Mutations at a nanobody interface with an Agaricales ACB domain-containing protein

The binder covered a mostly helical surface of an ACB domain-containing protein from Agaricales, where aromatic and aliphatic side chains lay among glutamines and lysines. The binder was a nanobody (VHH) of 118 residues. No experiments were involved: structures and binding outcomes alike are computational predictions.

Target sequence: MRPFSSREFYIPRQSSSAIMSEAKFNKAVEIIQSLPKDGPVKPSQEDQLFFYARYKQATIGDVNTTRPGMLDFTGKAKWDAWASVKGTSKEDAYKQYVERLIEILKAAGDEASKKHIEEIEAA

Starting nanobody: QVQLQESGGGLVQAGGSLRLSCAGSGRNVSFYSMAWFRQAPGKEREFVSSINLDDGSTVYRDSVKGRFTIARDNAANAVYLQMNSLKPEDTAVYYCAASRWVFGPEYWGQGTQVTVSS

This is the structural model for those sequences.
Amino acid sequence: MRPFSSREFYIPRQSSSAIMSEAKFNKAVEIIQSLPKDGPVKPSQEDQLFFYARYKQATIGDVNTTRPGMLDFTGKAKWDAWASVKGTSKEDAYKQYVERLIEILKAAGDEASKKHIEEIEAA
Amino acid sequence: QVQLQESGGGLVQAGGSLRLSCAGSGRNVSFYSMAWFRQAPGKEREFVSSINLDDGSTVYRDSVKGRFTIARDNAANAVYLQMNSLKPEDTAVYYCAASRWVFGPEYWGQGTQVTVSS
Repeated sequence: MRPFSSREFYIPRQSSSAIMSEAKFNKAVEIIQSLPKDGPVKPSQEDQLFFYARYKQATIGDVNTTRPGMLDFTGKAKWDAWASVKGTSKEDAYKQYVERLIEILKAAGDEASKKHIEEIEAA
Repeated sequence: QVQLQESGGGLVQAGGSLRLSCAGSGRNVSFYSMAWFRQAPGKEREFVSSINLDDGSTVYRDSVKGRFTIARDNAANAVYLQMNSLKPEDTAVYYCAASRWVFGPEYWGQGTQVTVSS
């Protein structure tokens, strides 16, 4: 019996998982940007900030700007959402983005949303 | 009132290149993202690429990644899609779209035809 049973399997699963996570993330962004305004998926402002923050964390990383001034209320909300995910890895930001979208699509439950879930899972 | 106008479509041989442009007009509208979609006859409209106007980050559908490049010109209020190594399956009407926030396009252009001959 060979005690080093996984030499040919030493490729870290994180590398494969990270590649698959990025593919699913890209599909999720694609879907979010394709959702009809008149459809059953109606994201809240909180949802939009959630996706914004993970997108920034996944593509840029930790917040790297100063918080906007007192008169820029929209900019403060966006900055605060991004800052709230400081330290989240790119891979985790991908996963959080994808998982929240799947949750929203499941709640909508229509045929188009079920199709989108399948597309994300197959990516 | 926001208007998006595409240009740069046409007929090209497989392996060739085209550059699409989309110019936005209409005052007092700040877009969060702009994107390209395409629709082939008898098929559903599909996402091609997007760019975040806030930080310039981009997303591509897998089938165009490495061949297409989206770029922005904030001074011109415009985005471009450089399409290289074109294939017959890229034949479609290409639409520019824009959104003021994260979800779904709010504004659409009229489309520009791209035809790739074999």

Numbering runs sequentially along each chain, not by an antibody scheme. At the start, the binder's CDR3 loop placed W101 against target Q48, L49, Y52 and K78, and F103 against target I32, L35, P43, Q48 and F51. CDR2 met target V29, Q33, Y52, Y55, K56 and I60, while CDR1 touched target Y52. Each step mutated the parent, meaning the best design up to that point.

Step 1. The binder was altered by G104S, and its predicted grip on the target was greatly loosened. In the parent, this CDR3 glycine made a backbone-to-backbone hydrogen bond with target I32. The serine variant could not be placed reliably on the target. Glycine allows close backbone approaches and conformations that other residues resist, and either property may have been needed here. The mutation was discarded.

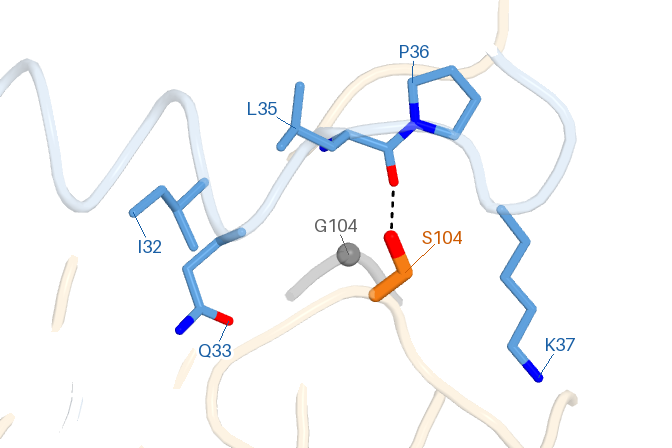
Binder G104S near target I32, Q33 and L35, with the old side chain in gray, the new one in orange and target residues in blue. These views use one predicted model apiece and draw its polar contacts as dashes; a bond that most other predictions lack is treated as absent in the text.

Step 2. For the A35F and G104A variant, predicted affinity fell far below the parent's. Binder A35, in CDR1, had made no steady target contact, whereas G104 had bonded to the backbone of target I32. No dependable bound arrangement emerged, and the parent was retained. The result again fitted a need for glycine at binder position 104, although the bulky phenylalanine could also have been responsible.

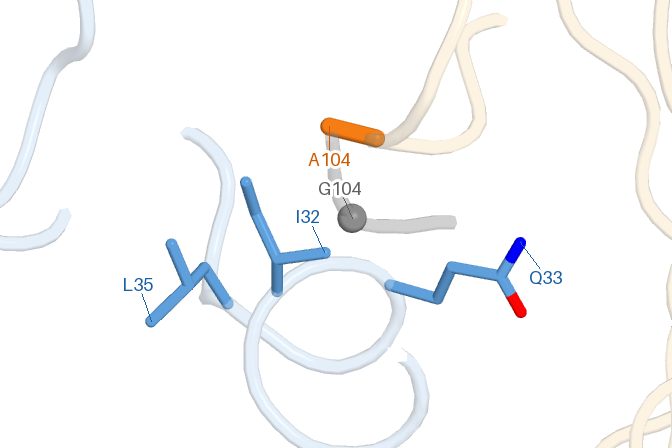
Binder G104A beside target I32, Q33 and L35.

Step 3. Applied to the parent, A35M with N52L was predicted to be roughly binding-neutral. Binder M35 reached target Q33, where alanine had made no lasting contact. In CDR2, L52 rested against target Y55, which the asparagine had only grazed, and binder E106 gained a salt bridge to target K37. Why these added contacts brought no clear benefit was not evident. Neither mutation was carried forward.

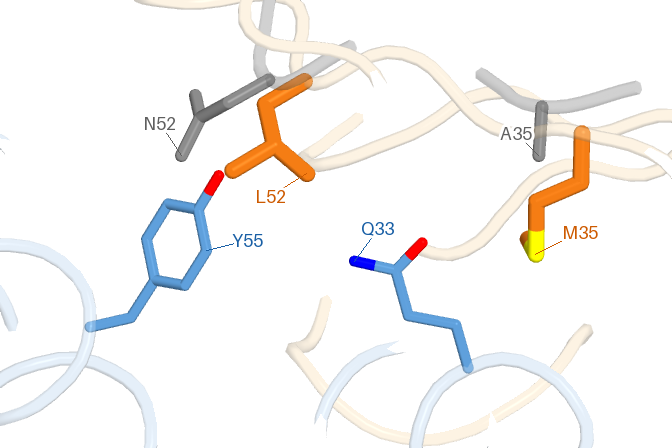
Binder N52L and A35M with target Q33 and Y55.

Step 4. The binder with D54P was predicted to underperform the parent by a wide margin. Its CDR2 aspartate had formed a hydrogen bond with target Y52 and a salt bridge with target K56; with proline, the binding mode became uncertain. Proline offers neither interaction and restricts the backbone, so lost polar contacts, a distorted loop or both may have been at fault. The aspartate stayed.

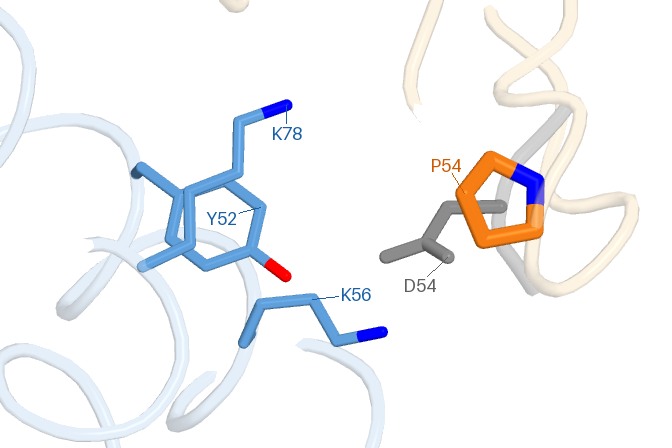
Binder D54P near target Y52, K56 and K78.

Step 5. With D54W and S57L, computed binding deteriorated sharply versus the parent. The pair removed the carboxylate that had engaged target Y52 and K56, along with a CDR2 serine that had hydrogen-bonded to target Y55. The variant had no trustworthy placement and was dropped. A need for aspartate at binder position 54 would explain both this result and step 4, but the leucine's share was not isolated.

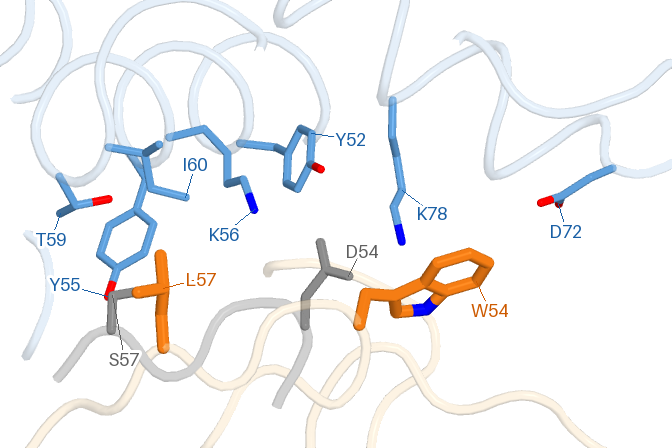
Binder S57L and D54W among target residues including Y52, Y55, K56 and T59.

Step 6. The binder was altered by S50T and V102L, which loosened its modelled grip. In CDR2, the hydrogen bond from S50 to target Q33 gave way to simple packing. In CDR3, V102 had lain against target Q48 and Y52, whereas L102 met target F51 and Y52, and its backbone hydrogen bond moved from target Q48 to Q33. Binder F37 and F47 also gained contact with target Q33, and binder R61 paired with target E30. These scattered changes suggested a less favorable seating of the nanobody, and the parent was kept.

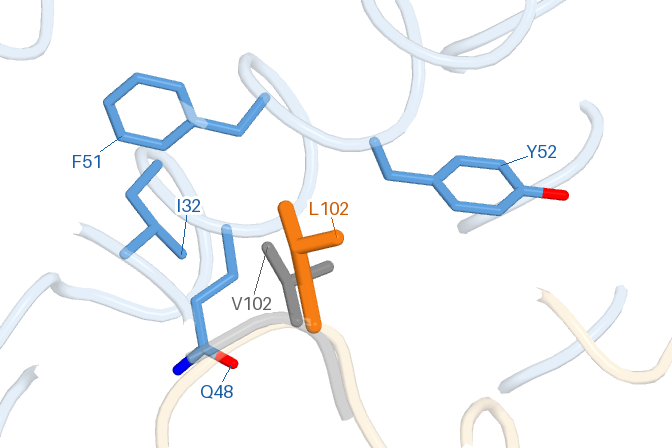
Binder V102L with target I32, Q48, F51 and Y52.

Step 7. For the V59S variant, predicted affinity fell steeply relative to the parent. The CDR2 valine had made a hydrophobic contact with target V29, but serine only brushed target V29 and Q33. Farther away, binder W101 lost its hydrogen bond to target Q48 and its contact with target K78, while picking up target Q45. The small nonpolar contact may therefore have helped position the wider interface. Valine was retained.

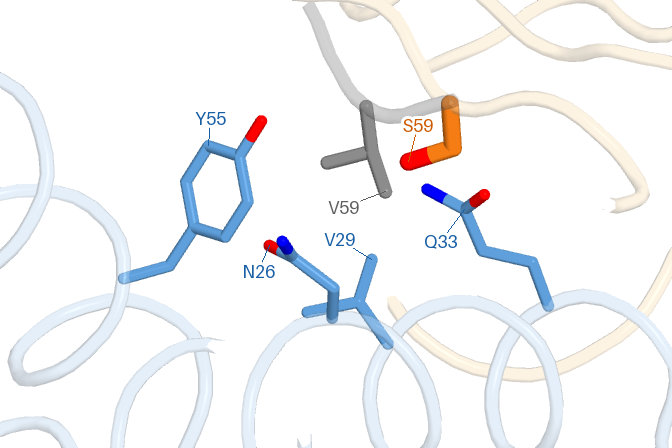
Binder V59S near target N26, V29, Q33 and Y55.

Step 8. Applied to the parent, D55G with S57R strongly disfavored predicted binding. Binder D55 had formed a salt bridge with target K56 and leaned on target I60, while binder S57 had bonded to target Y55. The new contacts could not be assigned with confidence. Removing an acid and adding an arginine near a target lysine was plausibly unfavorable, and glycine may have slackened the loop. Both mutations were set aside.

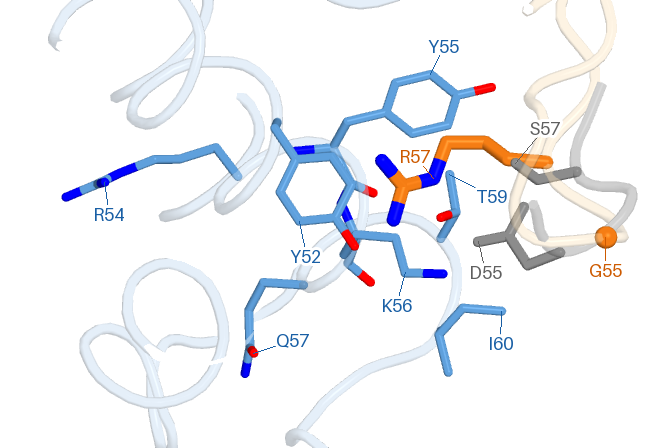
Binder S57R and D55G, laid onto the parent's pose, near target Y55, K56, T59 and I60.

Step 9. The binder with S57F was predicted to outbind the parent. Serine's hydrogen bond to target Y55 was lost, but phenylalanine kept contact with that tyrosine and extended to target F25 and T59. Binder N52 meanwhile gained a hydrogen bond to target Y55. The ring probably covered a partly aromatic patch that serine was too small to span. This variant became the parent.

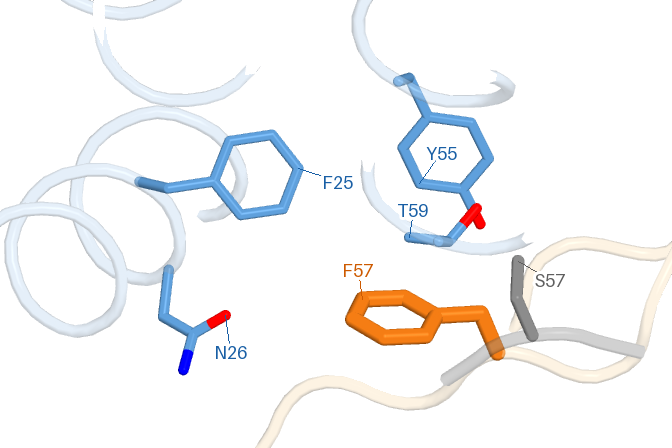
Binder S57F with target F25, N26, Y55 and T59.

Step 10. With D55T and P105R, modelled binding deteriorated markedly versus the new parent. There, binder D55 had hydrogen-bonded to target Y55, paired with target K56 and touched target I60. Binder P105, in CDR3, had only skimmed target Q33, S34, L35 and K37. No convincing complex was obtained, and the pair was rejected. A branched residue in CDR2, loss of proline's rigidity or a positive charge near target K37 could each have contributed.

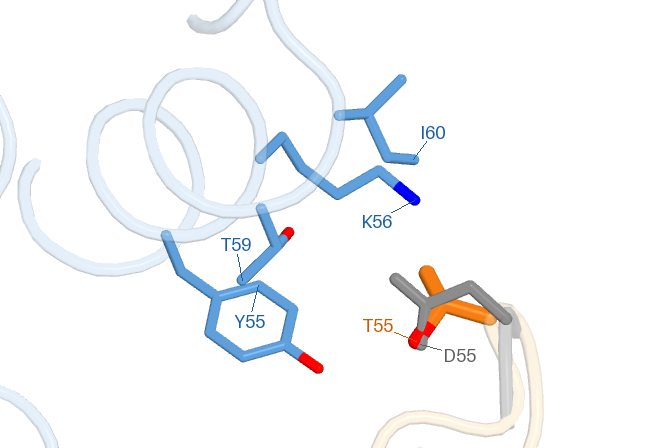
Binder D55T, superimposed on the parent's pose, beside target Y55, K56, T59 and I60.

Step 11. The binder was altered by Y32K and P105I, leaving its predicted grip much looser. Binder Y32, in CDR1, had rested on target Y52, and the variant's position on the target was unresolved. Lysine replaced an aromatic partner with a flexible, charged chain, which may have suited that tyrosine poorly. However, this step and the preceding one both removed binder P105, so a change in CDR3 shape was also plausible. The parent was unchanged.

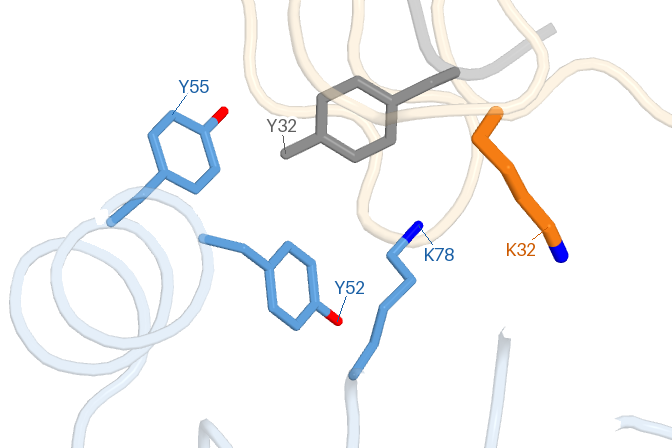
Binder Y32K near target Y52, Y55 and K78.

Step 12. For the N52Q variant, computed affinity fell far below that of the parent. Binder N52 had both touched target Y55 and hydrogen-bonded to it; glutamine kept only the packing. Its extra methylene may have left a polar amide in the interface without a partner, although the contacts alone hardly accounted for so large a loss. The mutation was not kept.

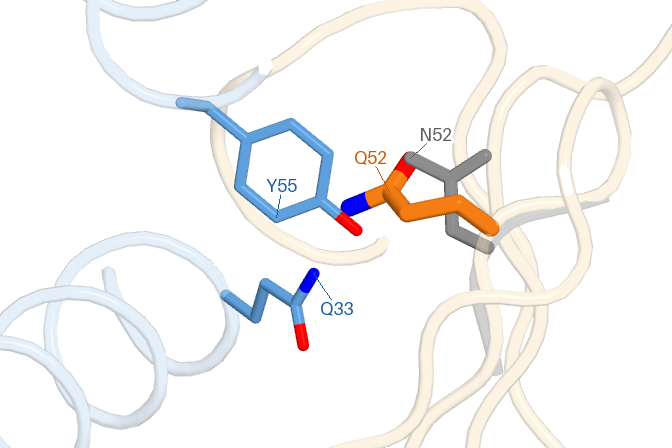
Binder N52Q with target Q33 and Y55.

Step 13. Applied to the parent, W101Q disfavored predicted binding. The binder's tryptophan had spread across target Q48, L49, Y52 and K78, whereas glutamine reached only target Q48, with which it formed a hydrogen bond. That bond apparently could not replace the broad surface of the indole ring, and tryptophan was retained.

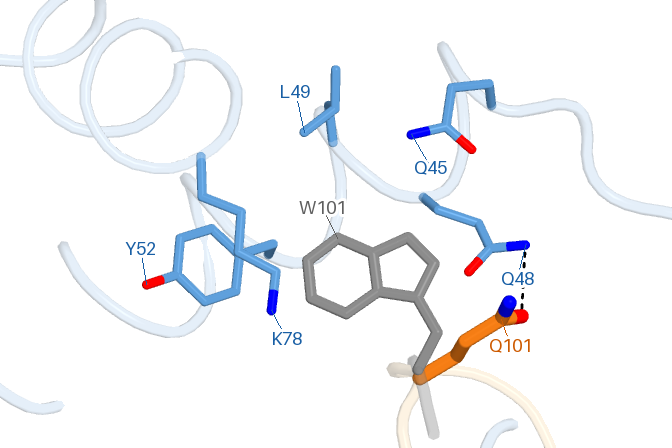
Binder W101Q among target Q45, Q48, L49, Y52 and K78.

Step 14. The binder with S50L and E106W was predicted to underperform the parent severely. Binder S50 had hydrogen-bonded to target Q33, and E106, in CDR3, had formed a salt bridge with target K37. The larger, hydrophobic replacements yielded no reliable bound structure and were discarded. As in step 6, losing the serine may have mattered, but it was never mutated alone, and here a charge pair was removed too.

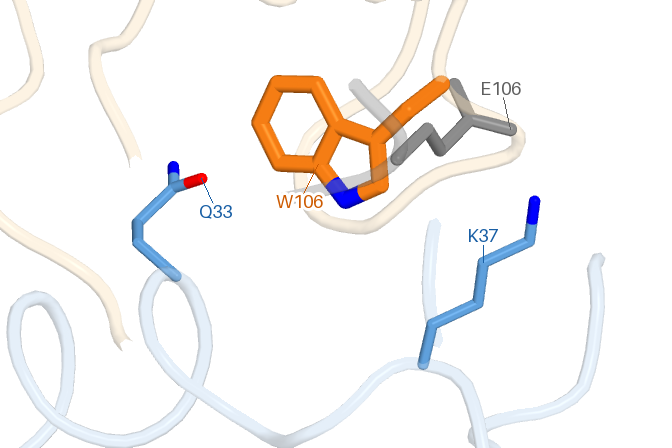
Binder E106W near target Q33 and K37.

Step 15. With Y32W and E106D, predicted binding improved over the parent. Binder W32 kept the tyrosine's contact with target Y52 and added target Y55. The shorter binder D106 preserved the salt bridge to target K37 but no longer packed against it, and binder D55 lost its salt bridge to target K56. Wider aromatic coverage may have outweighed those losses, though neither mutation was tested separately. Both were carried forward.

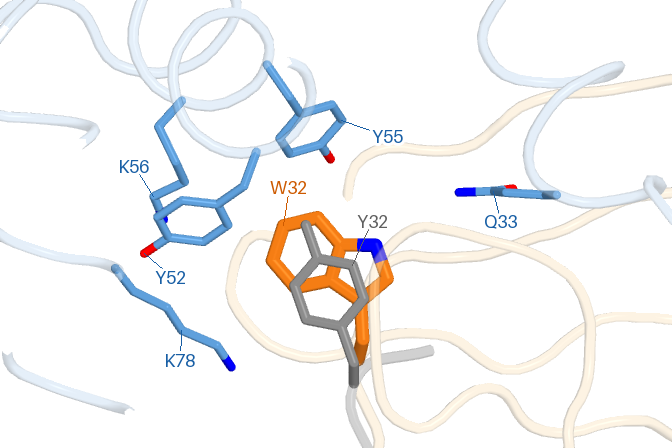
Binder Y32W with target residues including Y52, Y55 and K56.

Step 16. The binder was altered by N52L and D55N, and its modelled grip was tightened. Binder N52, which by then only rested on target Y55, became a leucine touching target V29, Q33 and Y55. Binder N55 kept the aspartate's hydrogen bond to target T59, added one to target Y55, and lay against target Y55 and I60. Binder S33 and the backbone of binder V102 gained hydrogen bonds to target Q33, and binder D54 met target Y55. With its salt bridge already gone, binder position 55 probably had little need for charge. N52L had belonged to a neutral pair in step 3, so any benefit from it may have depended on its neighbors. This variant became the parent.

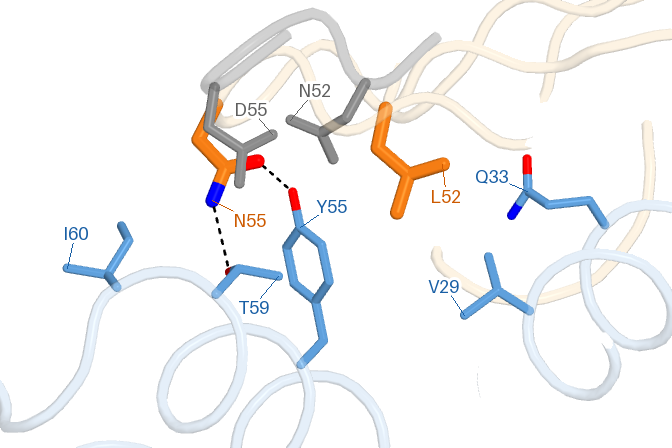
Binder D55N and N52L with target V29, Q33, Y55, T59 and I60.

Step 17. For the S33T variant, predicted affinity fell relative to the parent. The CDR1 serine had hydrogen-bonded to target Q33, which threonine scarcely reached. Binder L52 also lost contact with target V29 and Q33, and binder D54 with target Y55. Threonine retains a hydroxyl, so its added methyl group probably disturbed a closely fitted region. Serine was kept.

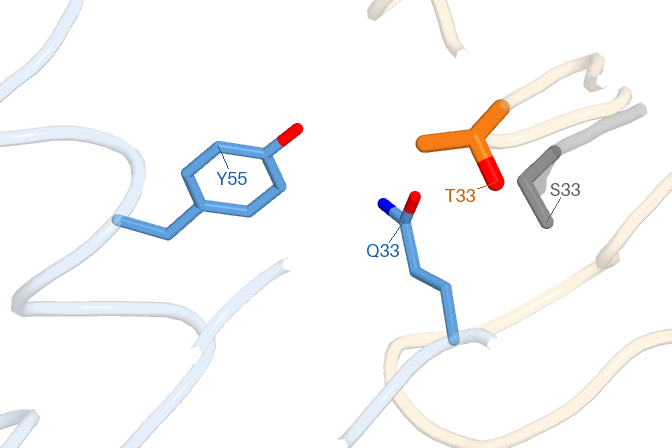
Binder S33T beside target Q33 and Y55.

The best design overall came from step 16 and carried Y32W, N52L, D55N, S57F and E106D. It was predicted to bind far better than the starting nanobody, and its interface was modelled with confidence.

Final nanobody: QVQLQESGGGLVQAGGSLRLSCAGSGRNVSFWSMAWFRQAPGKEREFVSSILLDNGFTVYRDSVKGRFTIARDNAANAVYLQMNSLKPEDTAVYYCAASRWVFGPDYWGQGTQVTVSS

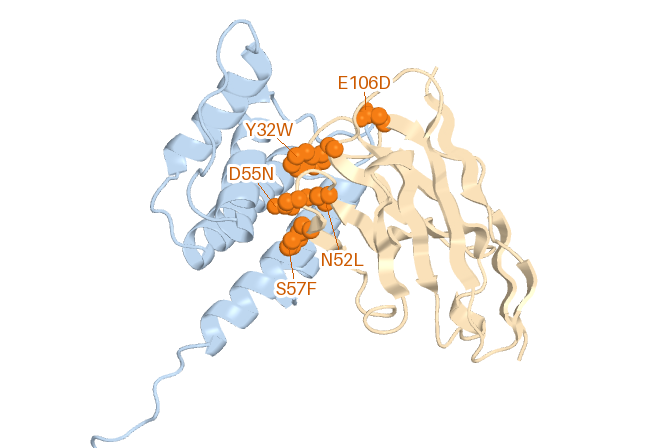
The whole final complex, with the target in pale blue, the binder in pale orange and side chains that differ from the start as orange spheres.

The predictions favored broad aromatic and nonpolar coverage of this target's helices. Binder F57 lay over target F25, V29, Y55 and T59, binder V59 over target V29, and binder W101 over target Q48, Y52 and K78; single mutations supported all three choices. Binder W32, L52 and N55 gathered around target Y55, although each arrived in a pair. Binder F103 and framework residues F37 and F47 supplied further packing but were never varied.

The favored polar contacts came from short side chains: binder S33 and S50 toward target Q33, and binder D54 and D106 opposite target K56 and K37, respectively. Glycine was preferred at binder position 104, against the backbone of target I32. In the binder, the predictions argued against adding a side chain at 104, proline at 54, glutamine at 52, threonine at 33, and smaller polar residues at 59 or 101. Replacing binder S50 or P105 also appeared unfavorable, though only paired mutations supported that caution.